The target is Cyclophilin TM1367-like domain-containing protein, from Candidatus Woesearchaeota archaeon.

Target sequence: MNVKIKDKEFSCNLLDDEVAKSIPLPIKGNLSRWGDEVYVLVDFDIKMKDDGKIFEVGDMIYWKSNKTGNRGIAIFFGNTPNSDKPKANDACACRLIGKLEGKNWDISDVKKGDCMELF

Starting minibinder: MKVKKLKLVDIEFIGNSVQITVEDQNGKEYIAPLLVDEEDPDENSVVIYDENWTLLAKVDRIEPFDTEPEKFDAEKFIELVLETLKAIQ

Folding the sequences together gives this model.
Amino acid sequence: MNVKIKDKEFSCNLLDDEVAKSIPLPIKGNLSRWGDEVYVLVDFDIKMKDDGKIFEVGDMIYWKSNKTGNRGIAIFFGNTPNSDKPKANDACACRLIGKLEGKNWDISDVKKGDCMELF
Amino acid sequence: MKVKKLKLVDIEFIGNSVQITVEDQNGKEYIAPLLVDEEDPDENSVVIYDENWTLLAKVDRIEPFDTEPEKFDAEKFIELVLETLKAIQ
């Protein structure tokens, strides 16, 4: 899977997972940012078991919020607010679907509203 | 430059959290996540970043805020963010 955020490209290795295989591509949208987490809202609903809230740097997840009804694809480039780990919101069910290739990615210039593409 | 006042630029409700973007009198923006732990209300916190997501401040054990959109007191939260920014400059 290819990931483009603003003017930067990344590669993501999808897991051999039923949720990961069900992700319809391409996805394009305006991103939101939460610390070093970047995400795009999606409109598809995939039934899944929750993998919990604590992840690793480089993880890609599909998430669904029980509080807002929103759904999205998120990538953890680093820690989320007030955490020493990538942490999803407690109100979300989350499924690990992929892992970024590489390390030490630079997202310092990425802002809410920038384009995010998965293809 | 010293922050004197803030105005609301944007608000986003993220699960049980809220993220505001505010702008000071000089046009400088700040991003302030509010984190609420539904299982431990003593874990309420605010984190404040500059517009490039550089960490400026963290304040733990703040007073609770309701994160439902129709109940969230944005003006009171902005006052907390302003007082925090004043305290660190």

All structures and binding effects here come from computational prediction, and none has been measured.

What happens when the binder's loop residue Glu68 becomes alanine? Glu68Ala performs about the same in silico as the template, the best design so far, which stays in place. The salt bridge to the target's Lys67 disappears, as does the hydrogen bond from binder Thr67 to that lysine, so these contacts seem dispensable here.

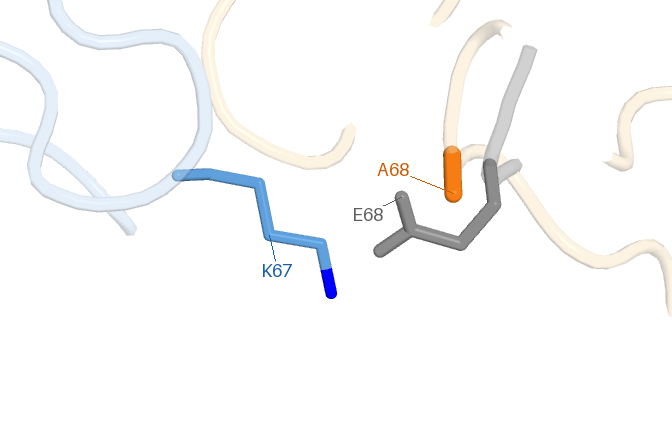
Glu68Ala near the target's Lys67, with the old side chain gray, the new one orange and target residues blue. Here and below, any dashes link polar atoms that lie close in one sampled model; some don't hold up in repeat predictions, and the text doesn't count them.

How does Glu12Asp, in the binder's first strand, compare? Predicted binding is essentially unchanged, and the template stays. The shorter acid gives up hydrogen bonds to the target's Ser32 and Tyr39 but retains the salt bridge to Lys112, suggesting that charge matters more than reach.

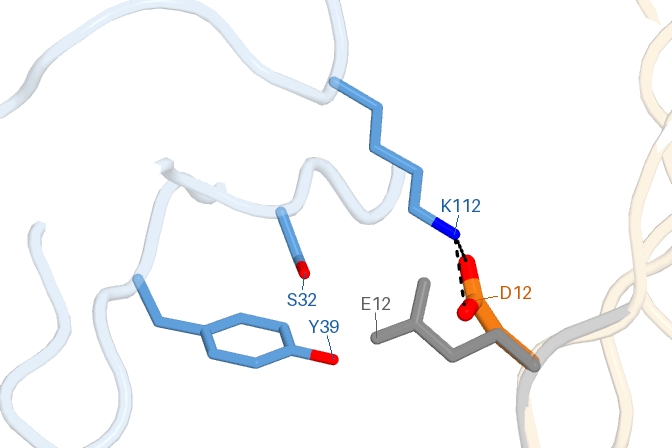
Glu12Asp with the target's Ser32, Tyr39 and Lys112.

What do the loop substitutions Gly15Asn and Glu51Met do together? The candidate underperforms in silico and is set aside. Where glycine only grazed the target, Asn15 hydrogen-bonds to its Ser65 and rests against Asn89 and Ala91; position 51 remains peripheral. However, binder Ile14 and Asn16 lose their backbone hydrogen bonds to target Asn89, and Glu12 loses its bond to Tyr39. A side chain at 15 may displace the loop, though neither substitution is tested alone.

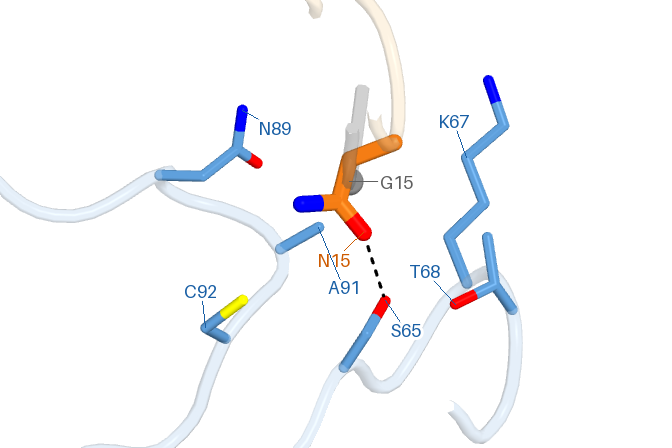
Gly15Asn with the target's Ser65, Lys67, Thr68, Asn89, Ala91 and Cys92.

What about Val18Ile in the second strand with Leu35Trp in the third? The pair gives a large predicted loss and is dropped. Position 18 only brushes the target's Trp34 either way. Leu35 sat against target Trp34, Pro81 and Asn82, whereas tryptophan makes only glancing contacts, and binder Glu68 loses its salt bridge. A poor fit of the bulky ring is the likelier cause.

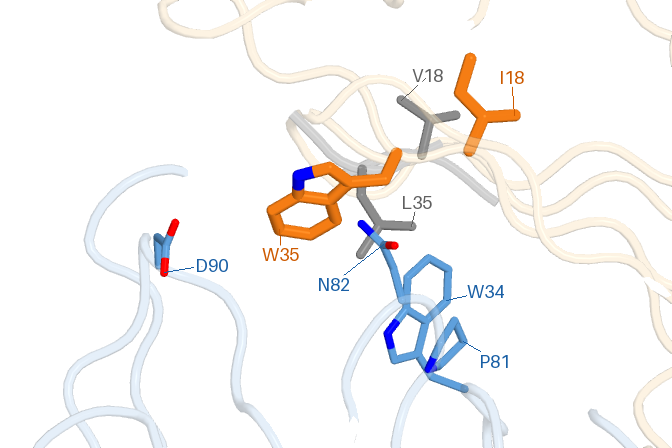
Leu35Trp and Val18Ile with the target's Trp34, Pro81, Asn82 and Asp90.

Does Ile14Val, in the first strand, make a difference? Hardly any is predicted, so the template stands. Valine preserves both the packing against the target's Trp34 and the backbone hydrogen bond to Asn89. Either branched hydrophobic residue appears to serve.

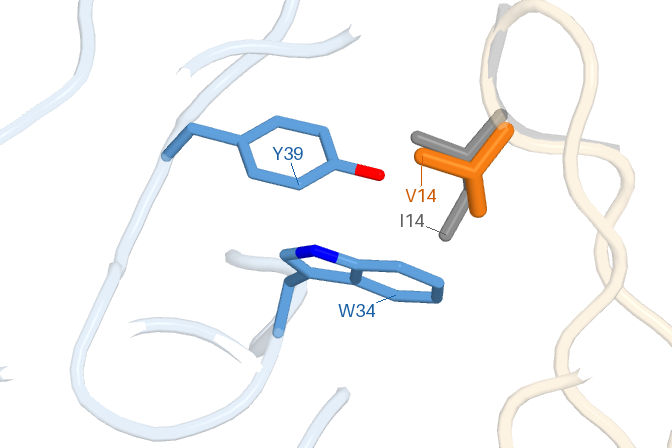
Ile14Val with the target's Trp34 and Tyr39.

What follows from reversing a charge with Glu12Arg? This candidate is predicted to bind much more weakly and is discarded. Arginine still hydrogen-bonds to the target's Ser32, but the salt bridge to Lys112 gives way to positive charges side by side. Binder Asn16 and Gln19 also lose hydrogen bonds, to target Asn89 and the Arg33 backbone respectively. Since aspartate was tolerated, charge repulsion is a plausible explanation.

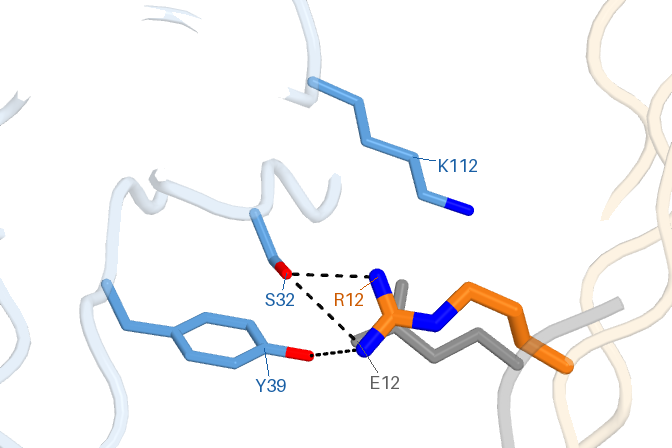
Glu12Arg with the target's Ser32, Tyr39 and Lys112.

And if Glu12Arg is combined with Ser45Arg in the fourth strand? The predicted loss is again large, leaving the template unchanged. Arg45 keeps serine's hydrogen bond to the target's Asn82 and adds packing, but Arg12 still faces target Lys112. Binder Asn16 and Ser17 lose their bonds to target Asn89, while the Gly15 backbone gains one to Lys67. Glu12Arg was costly alone, so this says little about Arg45.

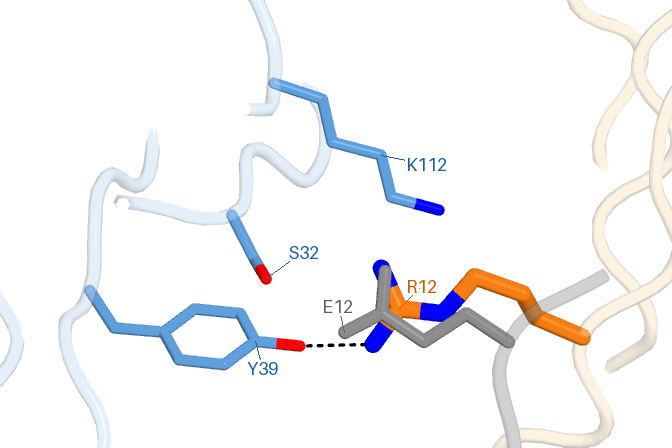
Glu12Arg, from the paired candidate, with the target's Ser32, Tyr39 and Lys112.

How does exchanging aromatic rings with Tyr49Trp, in the fourth strand, turn out? It underperforms badly in silico and is not kept. Tyrosine lay against the target's Pro81, while tryptophan finds no lasting contact, and binder Ser45 loses its hydrogen bond to target Asn82. The larger ring may unsettle this strand's fit.

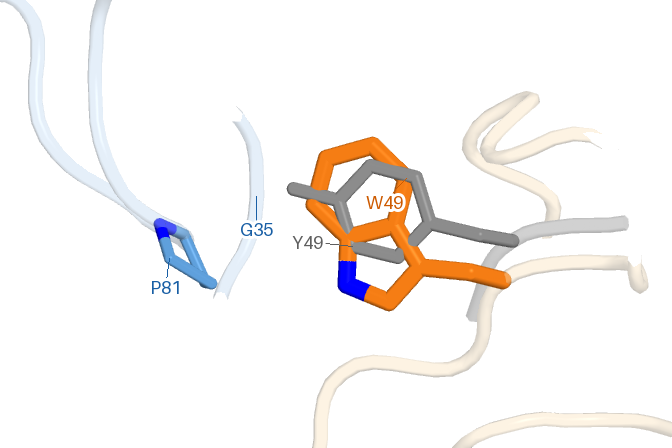
Tyr49Trp with the target's Gly35 and Pro81.

What is the effect of Pro33Thr in the third strand? The candidate is predicted to bind more tightly and becomes the template. The contacts do not explain why: threonine touches the target's Trp34 and Pro81 as proline did, while binder Ser17 and Gln19 lose their packing on Trp34 and Ser17 its bond to Asn89. Perhaps the strand benefits from regaining the backbone NH that proline lacks.

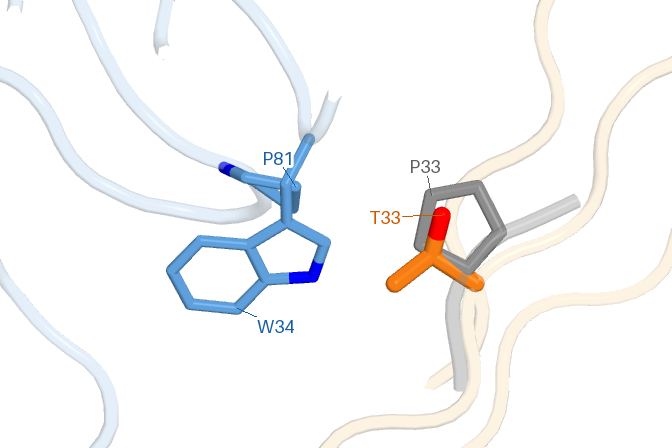
Pro33Thr with the target's Trp34 and Pro81.

What comes of shortening two loop acids with Glu38Asp and Glu68Asp? The result is a predicted loss, so the Thr33 template stays. Asp38 still touches the target's Asp90, without the close approach of like charges that glutamate had. Asp68 loses the salt bridge and packing with target Lys67. Because Glu68Ala was tolerated earlier, that lost bridge is not a convincing explanation by itself.

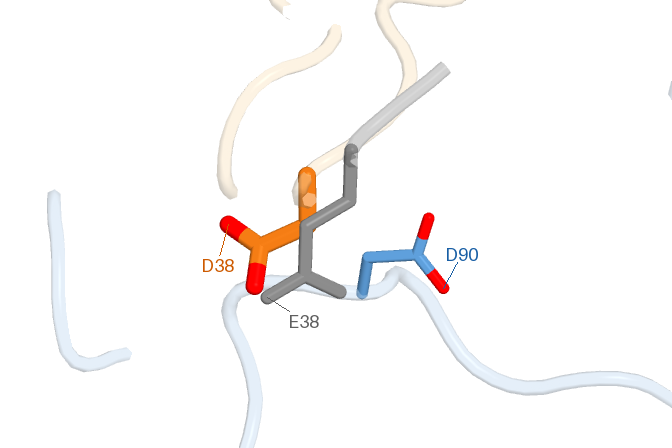
Glu38Asp with the target's Asp90.

How does the loop substitution Trp53Ile fare? Binding is predicted to be far weaker, and tryptophan is retained. Its ring covered the target's Arg33, Trp34 and Gly35, while isoleucine misses Trp34, and binder Asn52 loses a hydrogen bond to target Lys111. Binder Ser17 regains its bond to Asn89 and Tyr49 its packing on Pro81, but these apparently cannot replace the broad aromatic surface.

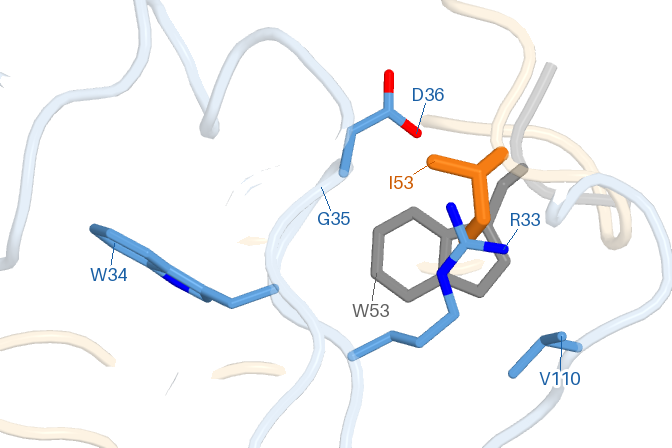
Trp53Ile with the target's Arg33, Trp34, Gly35, Asp36 and Val110.

What if Gly15Asp is paired with Lys58Arg in the fifth strand? The pair underperforms in silico and is left behind. Asp15 adds hydrogen bonds to the target's Ser65, Thr68 and Lys67, while Arg58 trades lysine's contacts with Asn82 for a bond to the Pro81 backbone. Binder Glu12 loses its bond to target Ser32, Ile14 its packing on Trp34, and Asn16 its backbone bond to Asn89. That last loss also accompanied Gly15Asn, hinting that this loop prefers glycine.

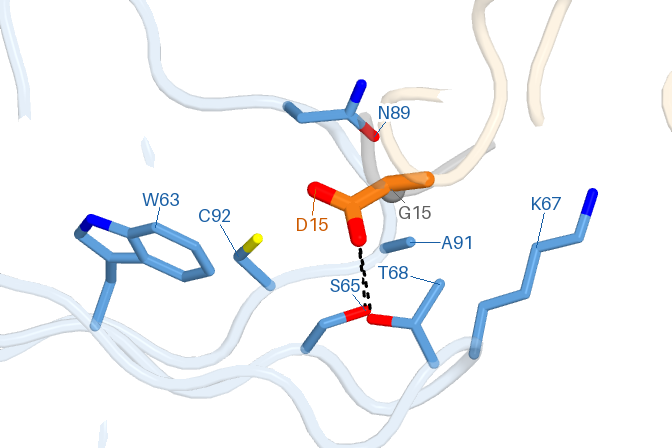
Gly15Asp with the target's Trp63, Ser65, Lys67, Thr68, Asn89, Ala91 and Cys92.

Where do Phe13His, in the first strand, and Tyr49Arg lead? They bring a large predicted loss, and neither is adopted. Phe13 scarcely met the target, and histidine makes no stable contact. Arg49 turns tyrosine's light contacts into packing on target Gly35 and a salt bridge to Asp36, yet binder Ser45 and Val47 lose their contacts with Asn82. As with Tyr49Trp, the fourth strand seems disturbed, although His13 could also affect the binder's fold.

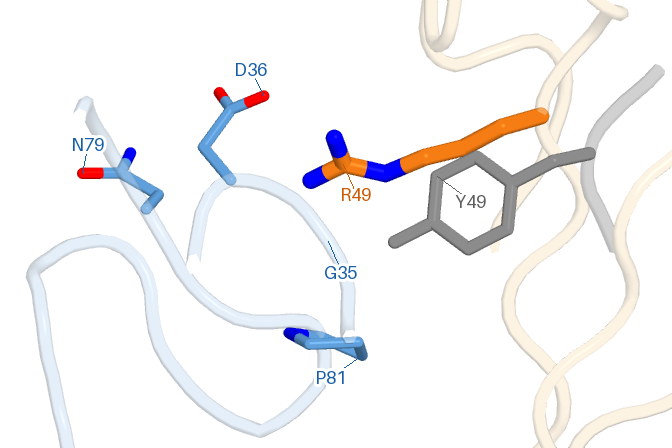
Tyr49Arg with the target's Gly35, Asp36, Asn79 and Pro81.

Does Thr33Ser change anything? It is about level in silico, and threonine stays. Serine, a methyl group smaller, keeps the contact with the target's Pro81 but loses Trp34. This fits the idea that the earlier gain came from removing proline.

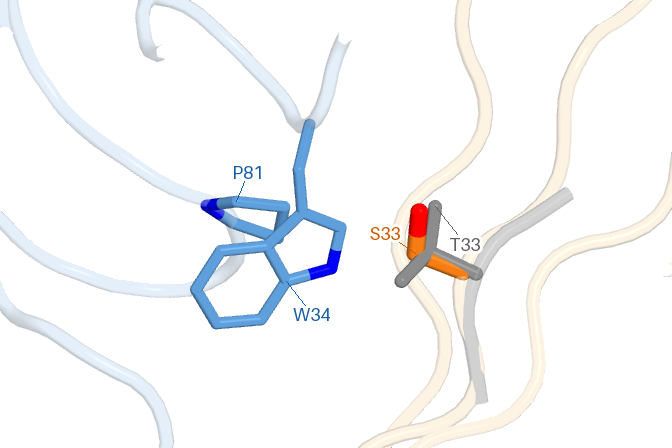
Thr33Ser with the target's Trp34 and Pro81.

How do Glu38Arg and Glu68Val perform together? The candidate is predicted to bind more weakly and is passed over. Arg38 removes the like-charge pairing with the target's Asp90, but only packs against it and forms no salt bridge. Val68 loses glutamate's hold on target Lys67. Both candidates that alter 38 and 68 together underperform, though the contacts leave the cause unclear.

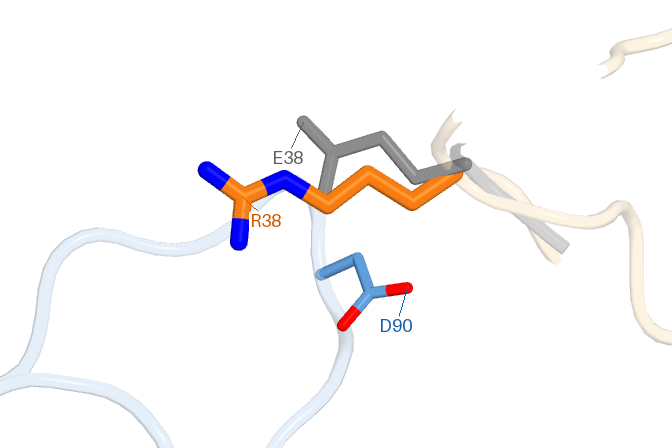
Glu38Arg with the target's Asp90.

What results from Lys58Leu together with the loop substitution Thr67Asp? This candidate outperforms the template in silico and replaces it. Leu58 gives up lysine's hydrogen bond to the target's Asn82 but still packs there. Binder Asp67 forms a salt bridge with target Lys67, where threonine made a hydrogen bond. Binder Glu38 now pairs with that lysine too and Ser17 engages Trp34, though Asn16, Thr33 and Asn52 shed contacts. Better charge matching may contribute, but neither substitution can be credited separately.

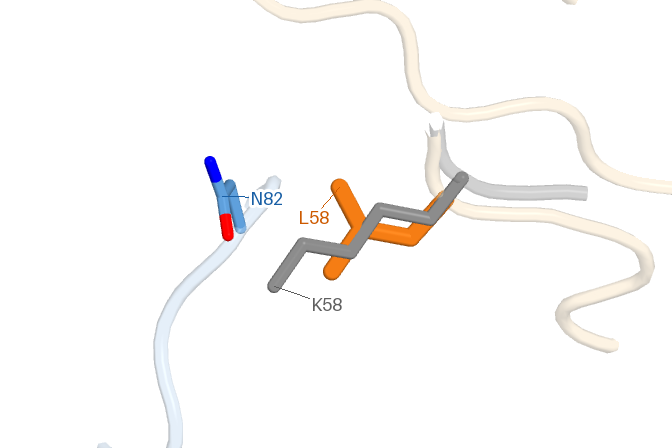
Lys58Leu with the target's Asn82.

What does Val47Thr do in the fourth strand? Predicted binding is comparable, so the template keeps valine. Threonine, similar in shape but polar, swaps packing on the target's Pro81 and Asn82 for a hydrogen bond to the Asn82 backbone. Binder Leu35 loses its packing there and Glu12 its bond to target Ser32, while Glu68 regains its salt bridge. The exchanges appear to cancel.

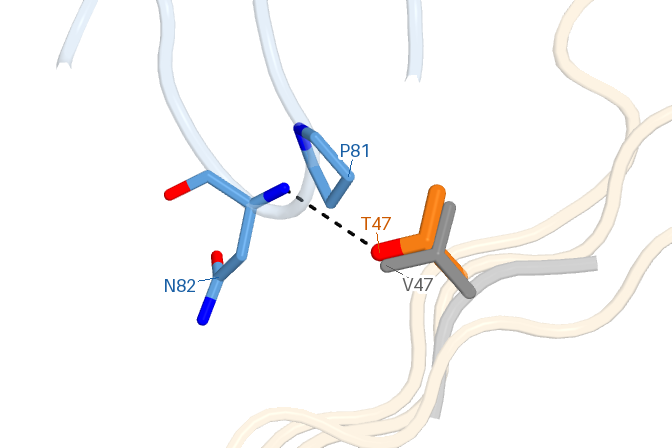
Val47Thr with the target's Pro81 and Asn82.

What happens with Phe13Pro and, in the second strand, Ser17Tyr? The pair underperforms by a wide margin in silico and is rejected. Tyr17 packs against the target's Trp34 and Asn82 but loses serine's hydrogen bond to Trp34, and Pro13 lacks even phenylalanine's faint contact. Binder Glu12 loses its bond to target Ser32 and its packing on Lys112, and Asn16 its backbone bond to Asn89. Proline could distort the strand, or tyrosine could crowd the interface.

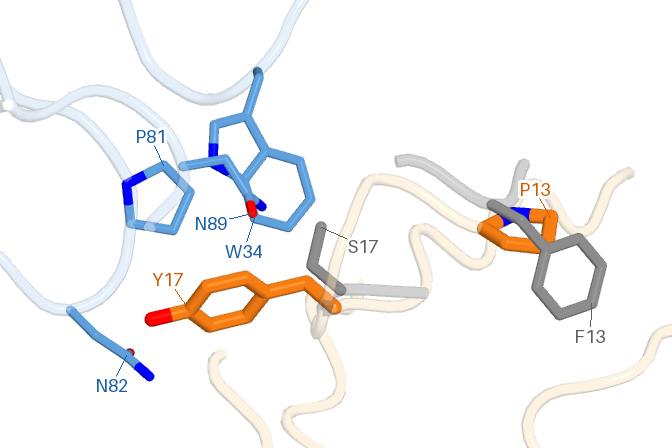
Ser17Tyr and Phe13Pro with the target's Trp34, Pro81, Asn82 and Asn89.

The best design carries Pro33Thr, Lys58Leu and Thr67Asp. It far outperforms the starting binder in silico, and its interface is predicted with confidence.

Final sequence: MKVKKLKLVDIEFIGNSVQITVEDQNGKEYIATLLVDEEDPDENSVVIYDENWTLLALVDRIEPFDDEPEKFDAEKFIELVLETLKAIQ

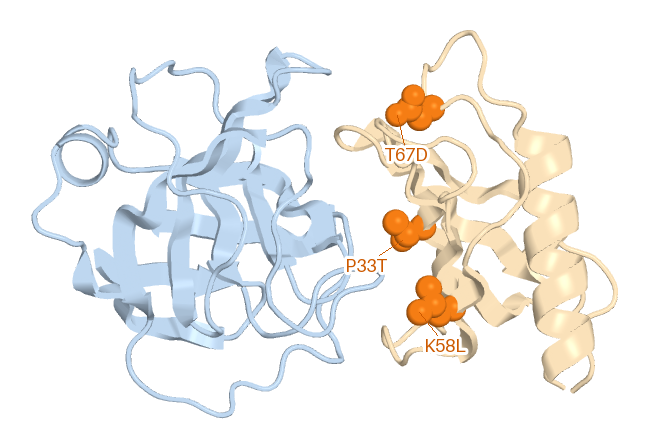
The final complex, with the target pale blue, the binder pale orange and side chains that differ from the start as orange spheres.

The predictions favor a binder that surrounds the target's Trp34 with tryptophan at binder position 53, isoleucine or valine at 14 and serine at 17. Against target Pro81 and Asn82, they favor modest side chains: threonine or serine at 33, leucine at 35 and valine or threonine at 47, with Ser45 and Asp60 supplying hydrogen bonds. Leucine at 58 also suits the model, though it appears only alongside Asp67.

Acidic residues are favored opposite the target's lysines: Asp10 and either acid at 12 for Lys112, and Glu38 and Asp67 for Lys67. The binder's Ile14 and Asn16 backbone bonds to target Asn89 appear worth preserving, as do Gly15 and Tyr49. The clearest things to avoid are arginine at 12, isoleucine at 53, tryptophan at 49 and proline at 33. On the less certain evidence of paired substitutions, the predictions also discourage bulk at 17 or 35 and replacing Phe13.